Researcher: The target is a putative membrane protein from Nocardiopsis, possibly just one domain of it: MALTLTTAGALGGVIALERLDDRTGVVVADGDLSAGHILTLSDLRVSEMTISSDISFVDAGRMEEIVGQTLTLPVVEGGVVPETGLGSDAEFPEADRALVGATLQPGRFPASLGAGANVSVIVGGGEETEEGAPQAYLALVRTLTPDPGVEGAVNAELLVSSADAARIADAAAAGQISLVQVHPRGGQ

The starting minibinder is: SYSSDDFYYELIDKGDYYEVIFYDKDGNELFTEEMSKKMMDIFMSVSNDGKYLYYYLERKFEKWAENQ

Predicted structure:
């Protein structure tokens, strides 16, 4: 037996109109979201509130439309997702940030790593003869896709500071980076 | 030429997702869409009277109507 949830559109419309007099369903973050993050449904929820038209927001009816767009500004858990902070036409990355591509072999990243993760990019450990601790750089994993040519390997886009980008890109080309997943405010 | 007041809908639980069937005010089937269970969970978590689901479906109808 198919489970049918029947809702008459006309009746639903009347009820909704009576409840809309002073409150709006507003899309908010369902977790801390970094700048550069590509939105998924898991990142979002709806909160009812009275909100001024002077505030940039996305109403609940448009929630699916913003999935796949890039945040240009960070949004904390429960924060309103600003329509003007979405990157359908955004200049991304920002002037002080850069995207770096890297292919990562199995064992160079946590198996549970996903897009949107905050990571410490560990560079070094032996290619140069200079002694020292490995260098670590904060980054956001923007995308993460399986490498078609190497089983278990992934291709990552890493959002980093522009100041760090050349160092990280050089290490990525040499196969000398590893990713450590960290808390958004951690990773030193 | 349809408006947001000109449709009805039916949700059918397909197990992994909902099938949404849209009808005109005369009961004629117009088109279908798929809706994720996660979308439904989001809408019903804020209000169980179905208003946010209705707004979402109204948006879908409007987009379909623009292409007619």
């Amino acid at each position: 037996m198919a489970l049918t949830l029947t809702t008459a559109g006309a009746l639903g419309g009347v009820i909704a109109l009576e409840r809309l007099d002073d409150r709006t369903g507003v899309v908010v973050a369902d977790g801390d979201l970094s700048a550069g993050h590509i939105l998924t449904l898991s990142d979002l929820r709806v909160s009812e509130m009275t909100i001024s038209s002077d505030i940039s927001f996305v109403d609940a009816g448009r929630m699916e439309e913003i999935v796949g767009q890039t945040l240009t500004l960070p949004v904390v858990e429960g924060g309103v997702v600003p329509e003007t902070g979405l990157g359908s036409d955004a200049e991304f990355p920002e002037a002080d940030r850069a995207l770096v591509g890297a292919t990562l072999q199995p064992g160079r990243f946590p198996a549970s790593l996903g897009a949107g993760a905050n990571v410490s990019v560990i560079v070094g450990g032996g290619e140069e003869t200079e002694e020292g601790a490995p260098q670590a750089y904060l980054a956001l994993v923007r995308t993460l896709t399986p490498d078609p040519g190497v089983e278990g390997a992934v291709n990552a886009e890493l959002l980093v500071s522009s100041a760090d980008a050349a160092r990280i890109a050089d290490a990525a080309a040499a196969g000398q980076i590893s990713l450590v997943q960290v808390h958004p405010r951690g990773g030193q | 030429s349809y408006s947001s007041d000109d449709f009805y809908y039916e949700l059918i639980d397909k197990g992994d997702y909902y099938e949404v069937i849209f009808y005109d005010k005369d009961g004629n089937e117009l088109f279908t869409e798929e809706m994720s269970k996660k979308m439904m969970d989001i809408f019903m978590s804020v209000s169980n009277d179905g208003k946010y689901l209705y707004y979402y479906l109204e948006r879908k109808f409007e987009k379909w109507a623009e292409n007619q």

Modeller: Every structure and binding effect here is predicted by computation rather than measured.

Researcher: What do Phe43→Tyr and Tyr56→Trp do to the binder?

Modeller: They make a better predicted binder, which becomes the current lead. The start has no reliable pose. Now Tyr43, in the first helix, rests against target Ala60 and Met63 and hydrogen-bonds to the Ala60 backbone, which phenylalanine's side chain cannot do. Trp56, in the second helix, hydrogen-bonds to target Glu64. This round cannot divide the credit.

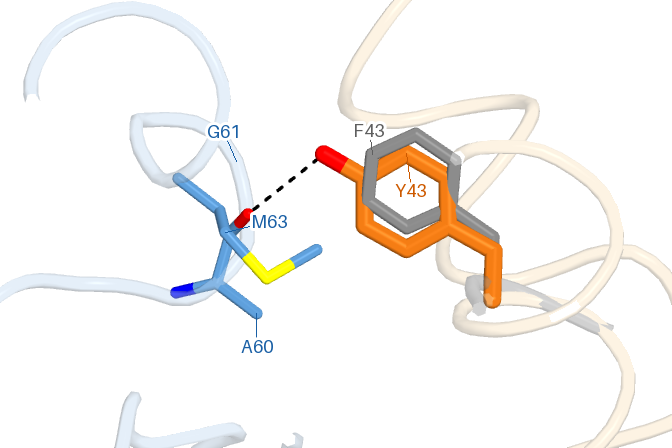
Phe43→Tyr near Ala60, Gly61 and Met63, with the old side chain gray, the new one orange and target residues blue. In every panel, a dashed line is a polar contact in that particular model; the text goes by what most predictions agree on, which may be fewer bonds.

Researcher: And Tyr43→Arg?

Modeller: The variant is far less likely to bind, by the model, and is dropped. No dependable pose remains. Flexible, charged arginine probably cannot replace a ring that both covers nonpolar residues and positions a hydroxyl by the target backbone.

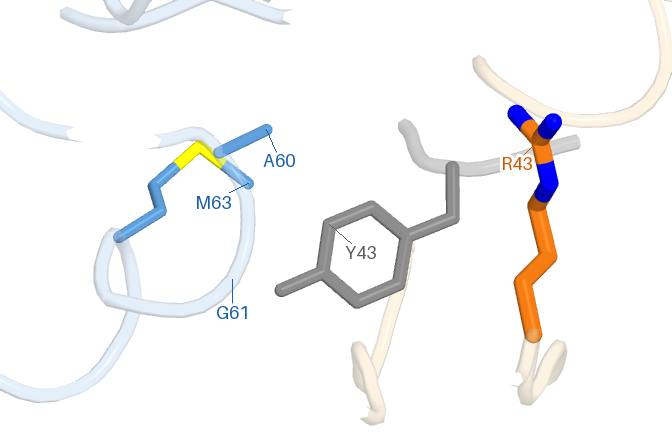
Tyr43→Arg laid onto the earlier pose, near target Ala60, Gly61 and Met63.

Researcher: What about Met39→Leu, in the first helix?

Modeller: The modelled interface improves, so Leu39 stays. It touches the same target residues as methionine: Leu41, Met63 and Glu64. Meanwhile, binder Tyr43 loses touch with target Met63, and binder Arg59 with target Gly61. The contacts don't explain the gain, though less flexible leucine may suit this largely nonpolar patch.

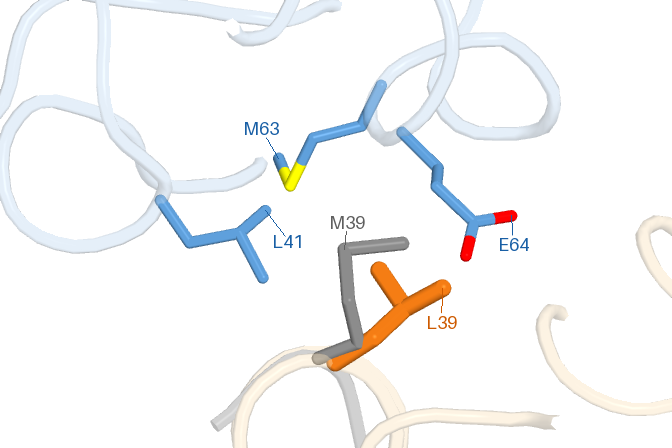
Met39→Leu beside target Leu41, Met63 and Glu64.

Researcher: How do Tyr43→Glu and Val46→Phe fare together?

Modeller: They give a much poorer predicted binder with no settled pose, and neither is kept. Glutamate removes the ring and hydroxyl at target Ala60, while phenylalanine adds bulk where the binder's valine meets the target's own Val46 and Glu48. Either could be responsible.

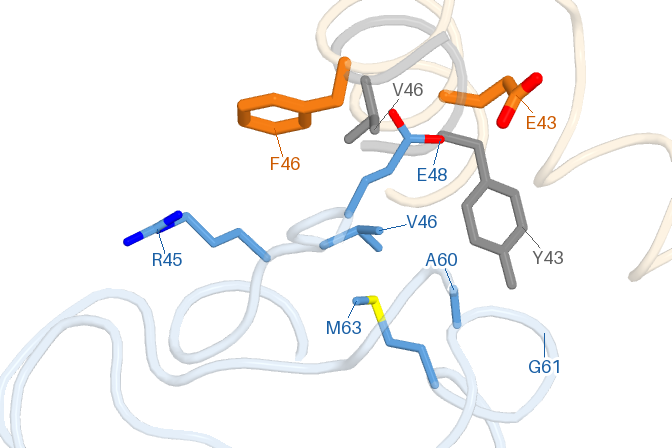
Val46→Phe and Tyr43→Glu laid onto the earlier pose, near target Val46, Glu48 and Ala60.

Researcher: What happens with Glu10→Gln and Val46→Ile?

Modeller: The modelled interface deteriorates sharply, leaving no trustworthy pose, and the current lead stands. Binder Glu10, in the first strand, has no lasting target contact. That makes crowding by the larger Ile46 against target Val46 the likelier cause, although it isn't isolated.

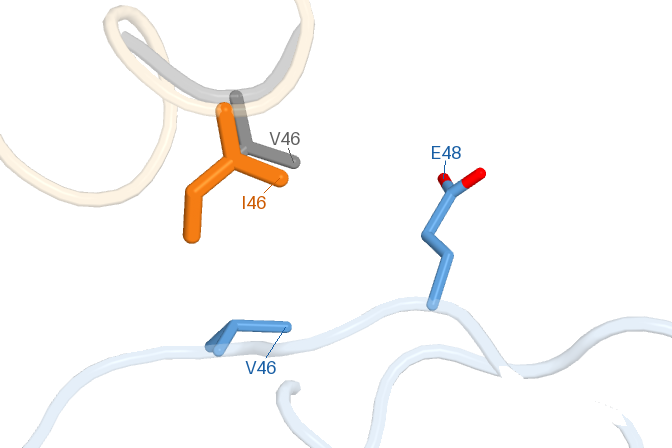
Val46→Ile beside target Val46 and Glu48.

Researcher: What of Val46→Ala, Leu53→Val and Arg59→His?

Modeller: This design is more likely to bind, by the model, and all three carry forward. The pose shifts. Ala46 keeps only target Val46 as a partner, and binder Tyr43 and Tyr52 now reach that valine too, perhaps because alanine leaves room. In the second helix, His59 gives up arginine's salt bridge with target Glu65 but still touches target Arg62, without the clash of positive charges. Position 53 makes no regular contact either way. No single change can claim the gain.

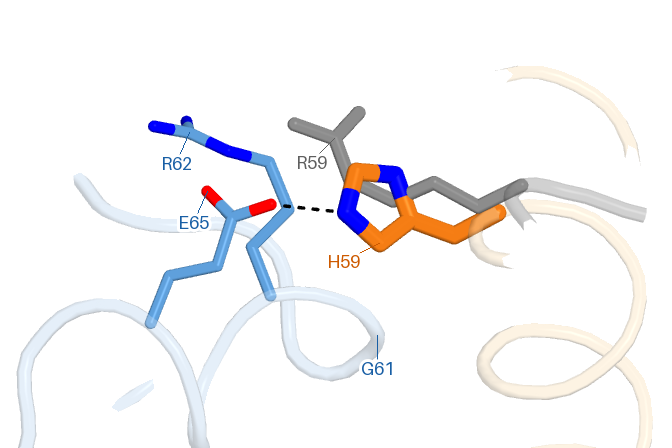
Arg59→His beside target Gly61, Arg62 and Glu65.

Researcher: And reversing an earlier change, with Trp56→Tyr?

Modeller: Predicted binding is about level, so Trp56 remains. Tyrosine also hydrogen-bonds to target Glu64, and leans against it. Either aromatic donor seems to serve, which suggests that Tyr43 matters more in the first round.

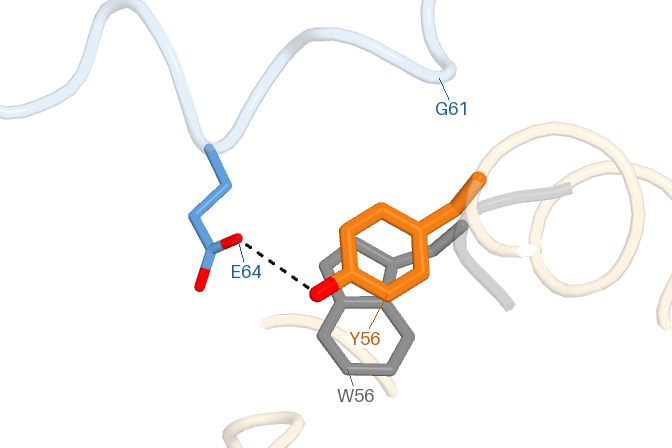
Trp56→Tyr near target Gly61 and Glu64.

Researcher: What does Tyr55→Lys do, in the second helix?

Modeller: It yields a better predicted binder and joins the current lead. Tyrosine only grazes target Glu18 and Gly61, and lysine grazes just Gly61. A positive charge may suit the acidic surroundings, but no new contact accounts for the result.

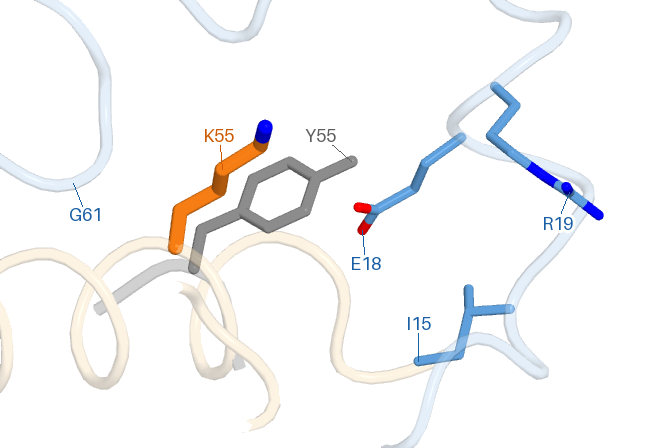
Tyr55→Lys near target Ile15, Glu18, Arg19 and Gly61.

Researcher: How about Asp41→Glu?

Modeller: The modelled interface is essentially unchanged, and Asp41 stays. Although it lies in the first helix, neither acid holds a contact with the target.

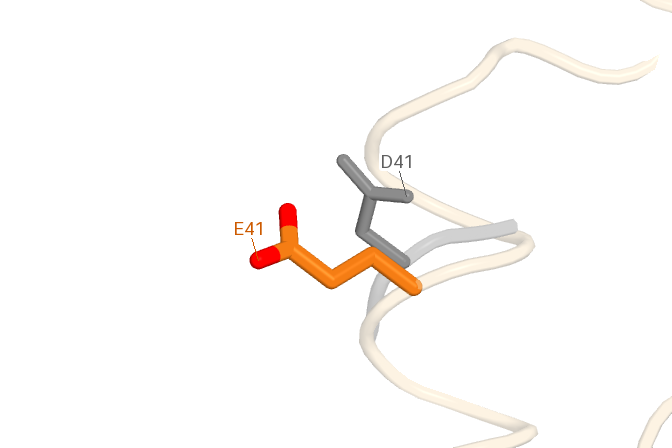
Asp41→Glu, with no target residue close enough to show.

Researcher: And Phe61→Tyr, in the second helix?

Modeller: It is about as likely to bind, by the model, so Phe61 is retained. The pose moves, but neither ring engages the target, and the added hydroxyl finds no partner there.

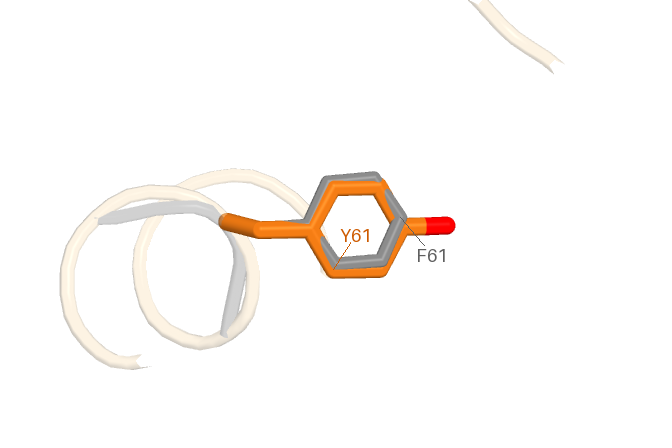
Phe61→Tyr with the old binder laid onto the new pose and no target residue nearby.

Researcher: What comes of Tyr9→Asn, Lys38→Tyr and Tyr43→Phe?

Modeller: The result is a far poorer predicted binder, and it is discarded. In a shifted pose, Phe43 keeps target Val46 but loses Ala60 and the backbone hydrogen bond. Tyr38 retains lysine's contact with target Leu41 and adds Ser42, while Asn9 loses a faint touch on target residues 7 to 9. I suspect the missing hydroxyl, but the changes come together.

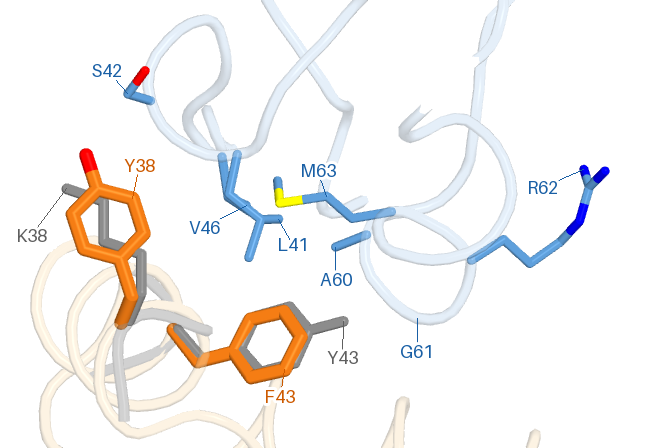
Tyr43→Phe and Lys38→Tyr near target Leu41, Ser42, Val46 and Ala60.

Researcher: What about Ala46→Leu alone?

Modeller: The modelled interface deteriorates badly, so Ala46 stays. Alanine fits against target Val46, whereas leucine leaves no reliable pose. Together with the phenylalanine and isoleucine variants, this suggests too little room for anything larger than valine.

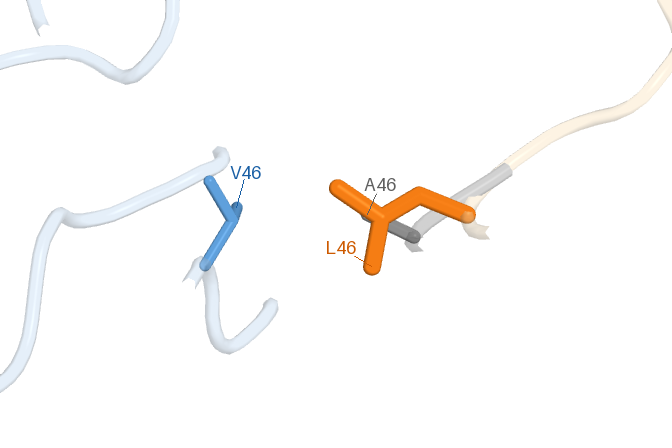
Ala46→Leu beside target Val46.

Researcher: And Tyr9→Lys, in the first strand?

Modeller: Predicted binding hardly moves, and the current lead holds. Tyrosine merely brushes target Thr7, Ala8 and Gly9, and lysine makes no steady contact. That brush looks dispensable, so its loss probably doesn't explain the Asn9 round.

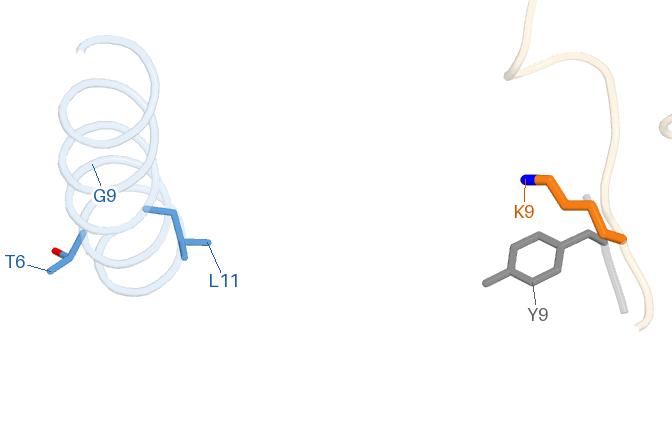
Tyr9→Lys near target Thr6, Gly9 and Leu11.

Researcher: How does His59→Glu fare?

Modeller: It is less likely to bind, by the model, and is not kept. In the current lead, His59 lies against target Arg62 and Glu65 and hydrogen-bonds to the latter. Glutamate instead touches target Gly61 and sits near the acidic Asp59 and Glu65. Repulsion and the lost bond probably outweigh two new contacts: binder Tyr52 with target Glu48, and a salt bridge from binder Lys55 to target Asp59.

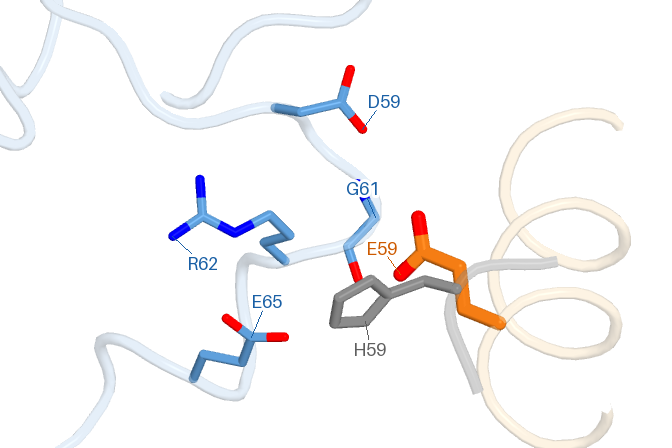
His59→Glu near target Asp59, Gly61, Arg62 and Glu65.

Researcher: What do Tyr8→Trp, Leu39→Val, Tyr43→Phe and Lys55→Asn give?

Modeller: A much poorer predicted binder, so none carries forward. The pose shifts, with Trp8 losing target Ala10 and Asn55 losing the light touch on Gly61. Val39 keeps leucine's partners, and binder Ile42 gains target Val46. Phe43 lies against target Val46, Ala60 and Met63 but lacks the backbone hydrogen bond. The hydroxyl is again a suspect, though not isolated.

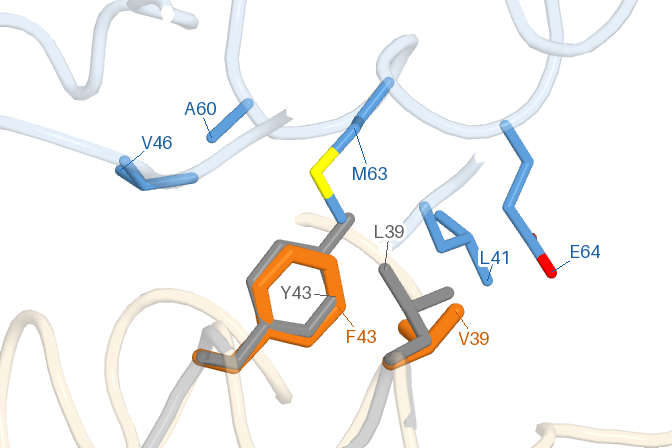
Tyr43→Phe and Leu39→Val near target Leu41, Val46, Ala60, Met63 and Glu64, with the old binder laid onto the new pose.

Researcher: What about Ser3→Tyr, Tyr8→Ile, Lys37→Tyr and Tyr54→Phe?

Modeller: The modelled interface improves, and all four enter the current lead. The pose shifts, yet none of the new residues holds a target contact. Binder positions 8 and 54 actually let go of target Ala10 and Leu11, respectively, while loop position 3 and helix position 37 have no contacts to lose. The contacts leave this gain unexplained.

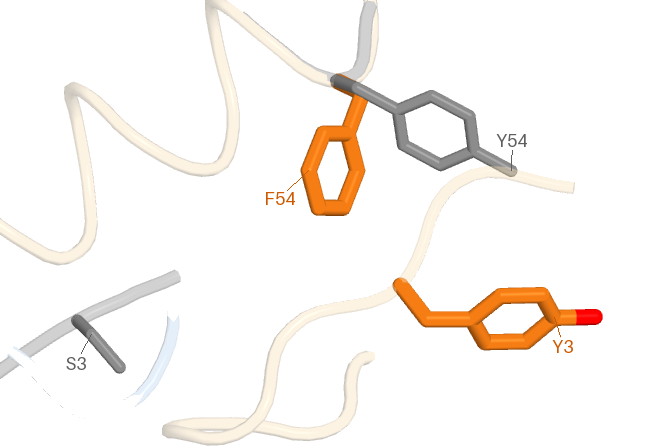
Tyr54→Phe and Ser3→Tyr with the old binder laid onto the new pose and no target residue nearby.

Researcher: And Tyr43→Ile?

Modeller: That is a poorer predicted binder, so Tyr43 stays. Isoleucine only skims target Met63, giving up Val46, Ala60 and the backbone hydrogen bond. Binder Tyr52 gains packing with target Glu48, but apparently not enough. Being nonpolar seems insufficient at 43 without tyrosine's reach and hydroxyl.

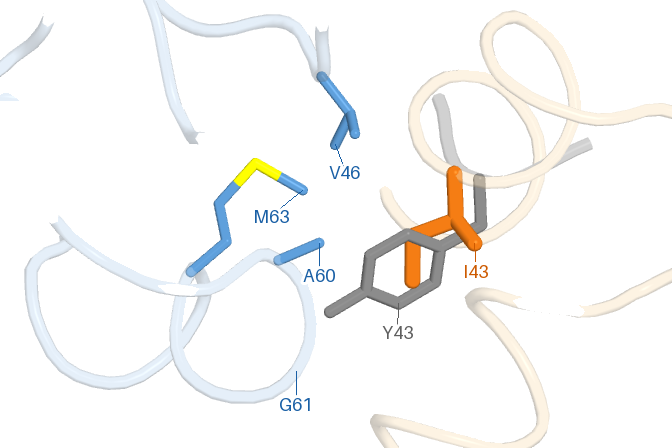
Tyr43→Ile near target Val46, Ala60, Gly61 and Met63.

Researcher: What happens with Ile42→Met, Ala46→Ser, Lys55→Ile and Lys60→Glu?

Modeller: The variant is far less likely to bind, by the model, and is set aside. Glu60 loses lysine's salt bridge with target Glu64. Met42 keeps target Leu41 and Met63 but loses Arg45, and Ser46 puts a polar group against target Val46. Ile55 skims target Asp59 and Gly61, while binder His59 gains Gly61. The charge reversal is a plausible cause, but any of the four could contribute.

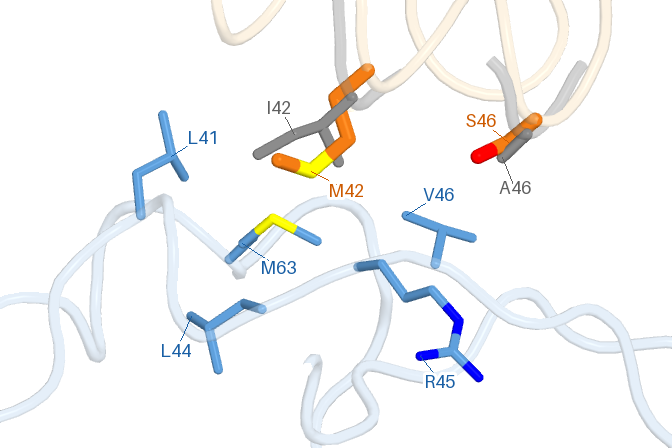
Ile42→Met and Ala46→Ser near target Leu41, Arg45, Val46 and Met63.

Researcher: Which design is best overall?

Modeller: The one from round sixteen, a far better predicted binder than the start, with a confidently modelled interface: SYYSDDFIYELIDKGDYYEVIFYDKDGNELFTEEMSYKLMDIYMSASNDGKYVFKWLEHKFEKWAENQ

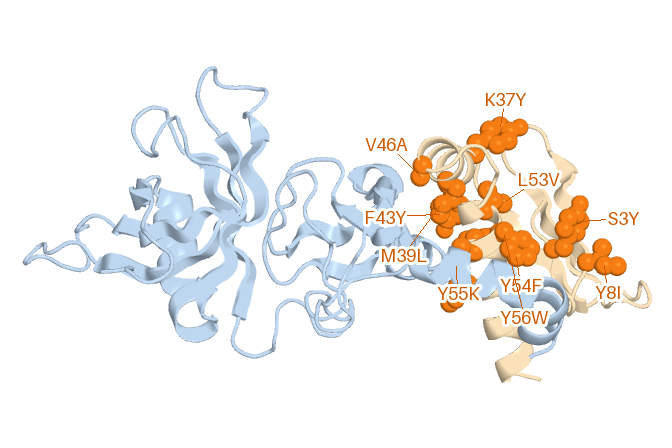
The final complex, with the target pale blue, the binder pale orange and side chains that differ from the start as orange spheres.

Researcher: So what does this target want from a binder?

Modeller: The predictions favor two helices with complementary jobs. The first covers a largely nonpolar patch. Binder Lys38, Leu39 and Ile42 pack against target Leu41, with Ile42 also reaching Arg45 and Met63. Position 43 is best as tyrosine, its ring on target Val46 and Ala60 and its hydroxyl at the Ala60 backbone. Position 46 favors a small nonpolar residue such as alanine.

The second helix answers the target's acids. Binder Lys51, Lys60 and Lys63 form salt bridges with target Glu48, Glu64 and Glu65, respectively. Binder Tyr52, Trp56 and His59 hydrogen-bond to the same three, and Tyr52 also packs on target Gly25, Val46 and Ala60. Tyrosine serves about equally at 56, and lysine is preferred to tyrosine at 55.

The predictions argue against replacing Tyr43, putting anything larger than valine at 46, or placing a negative charge at 59 and, less certainly, at 60.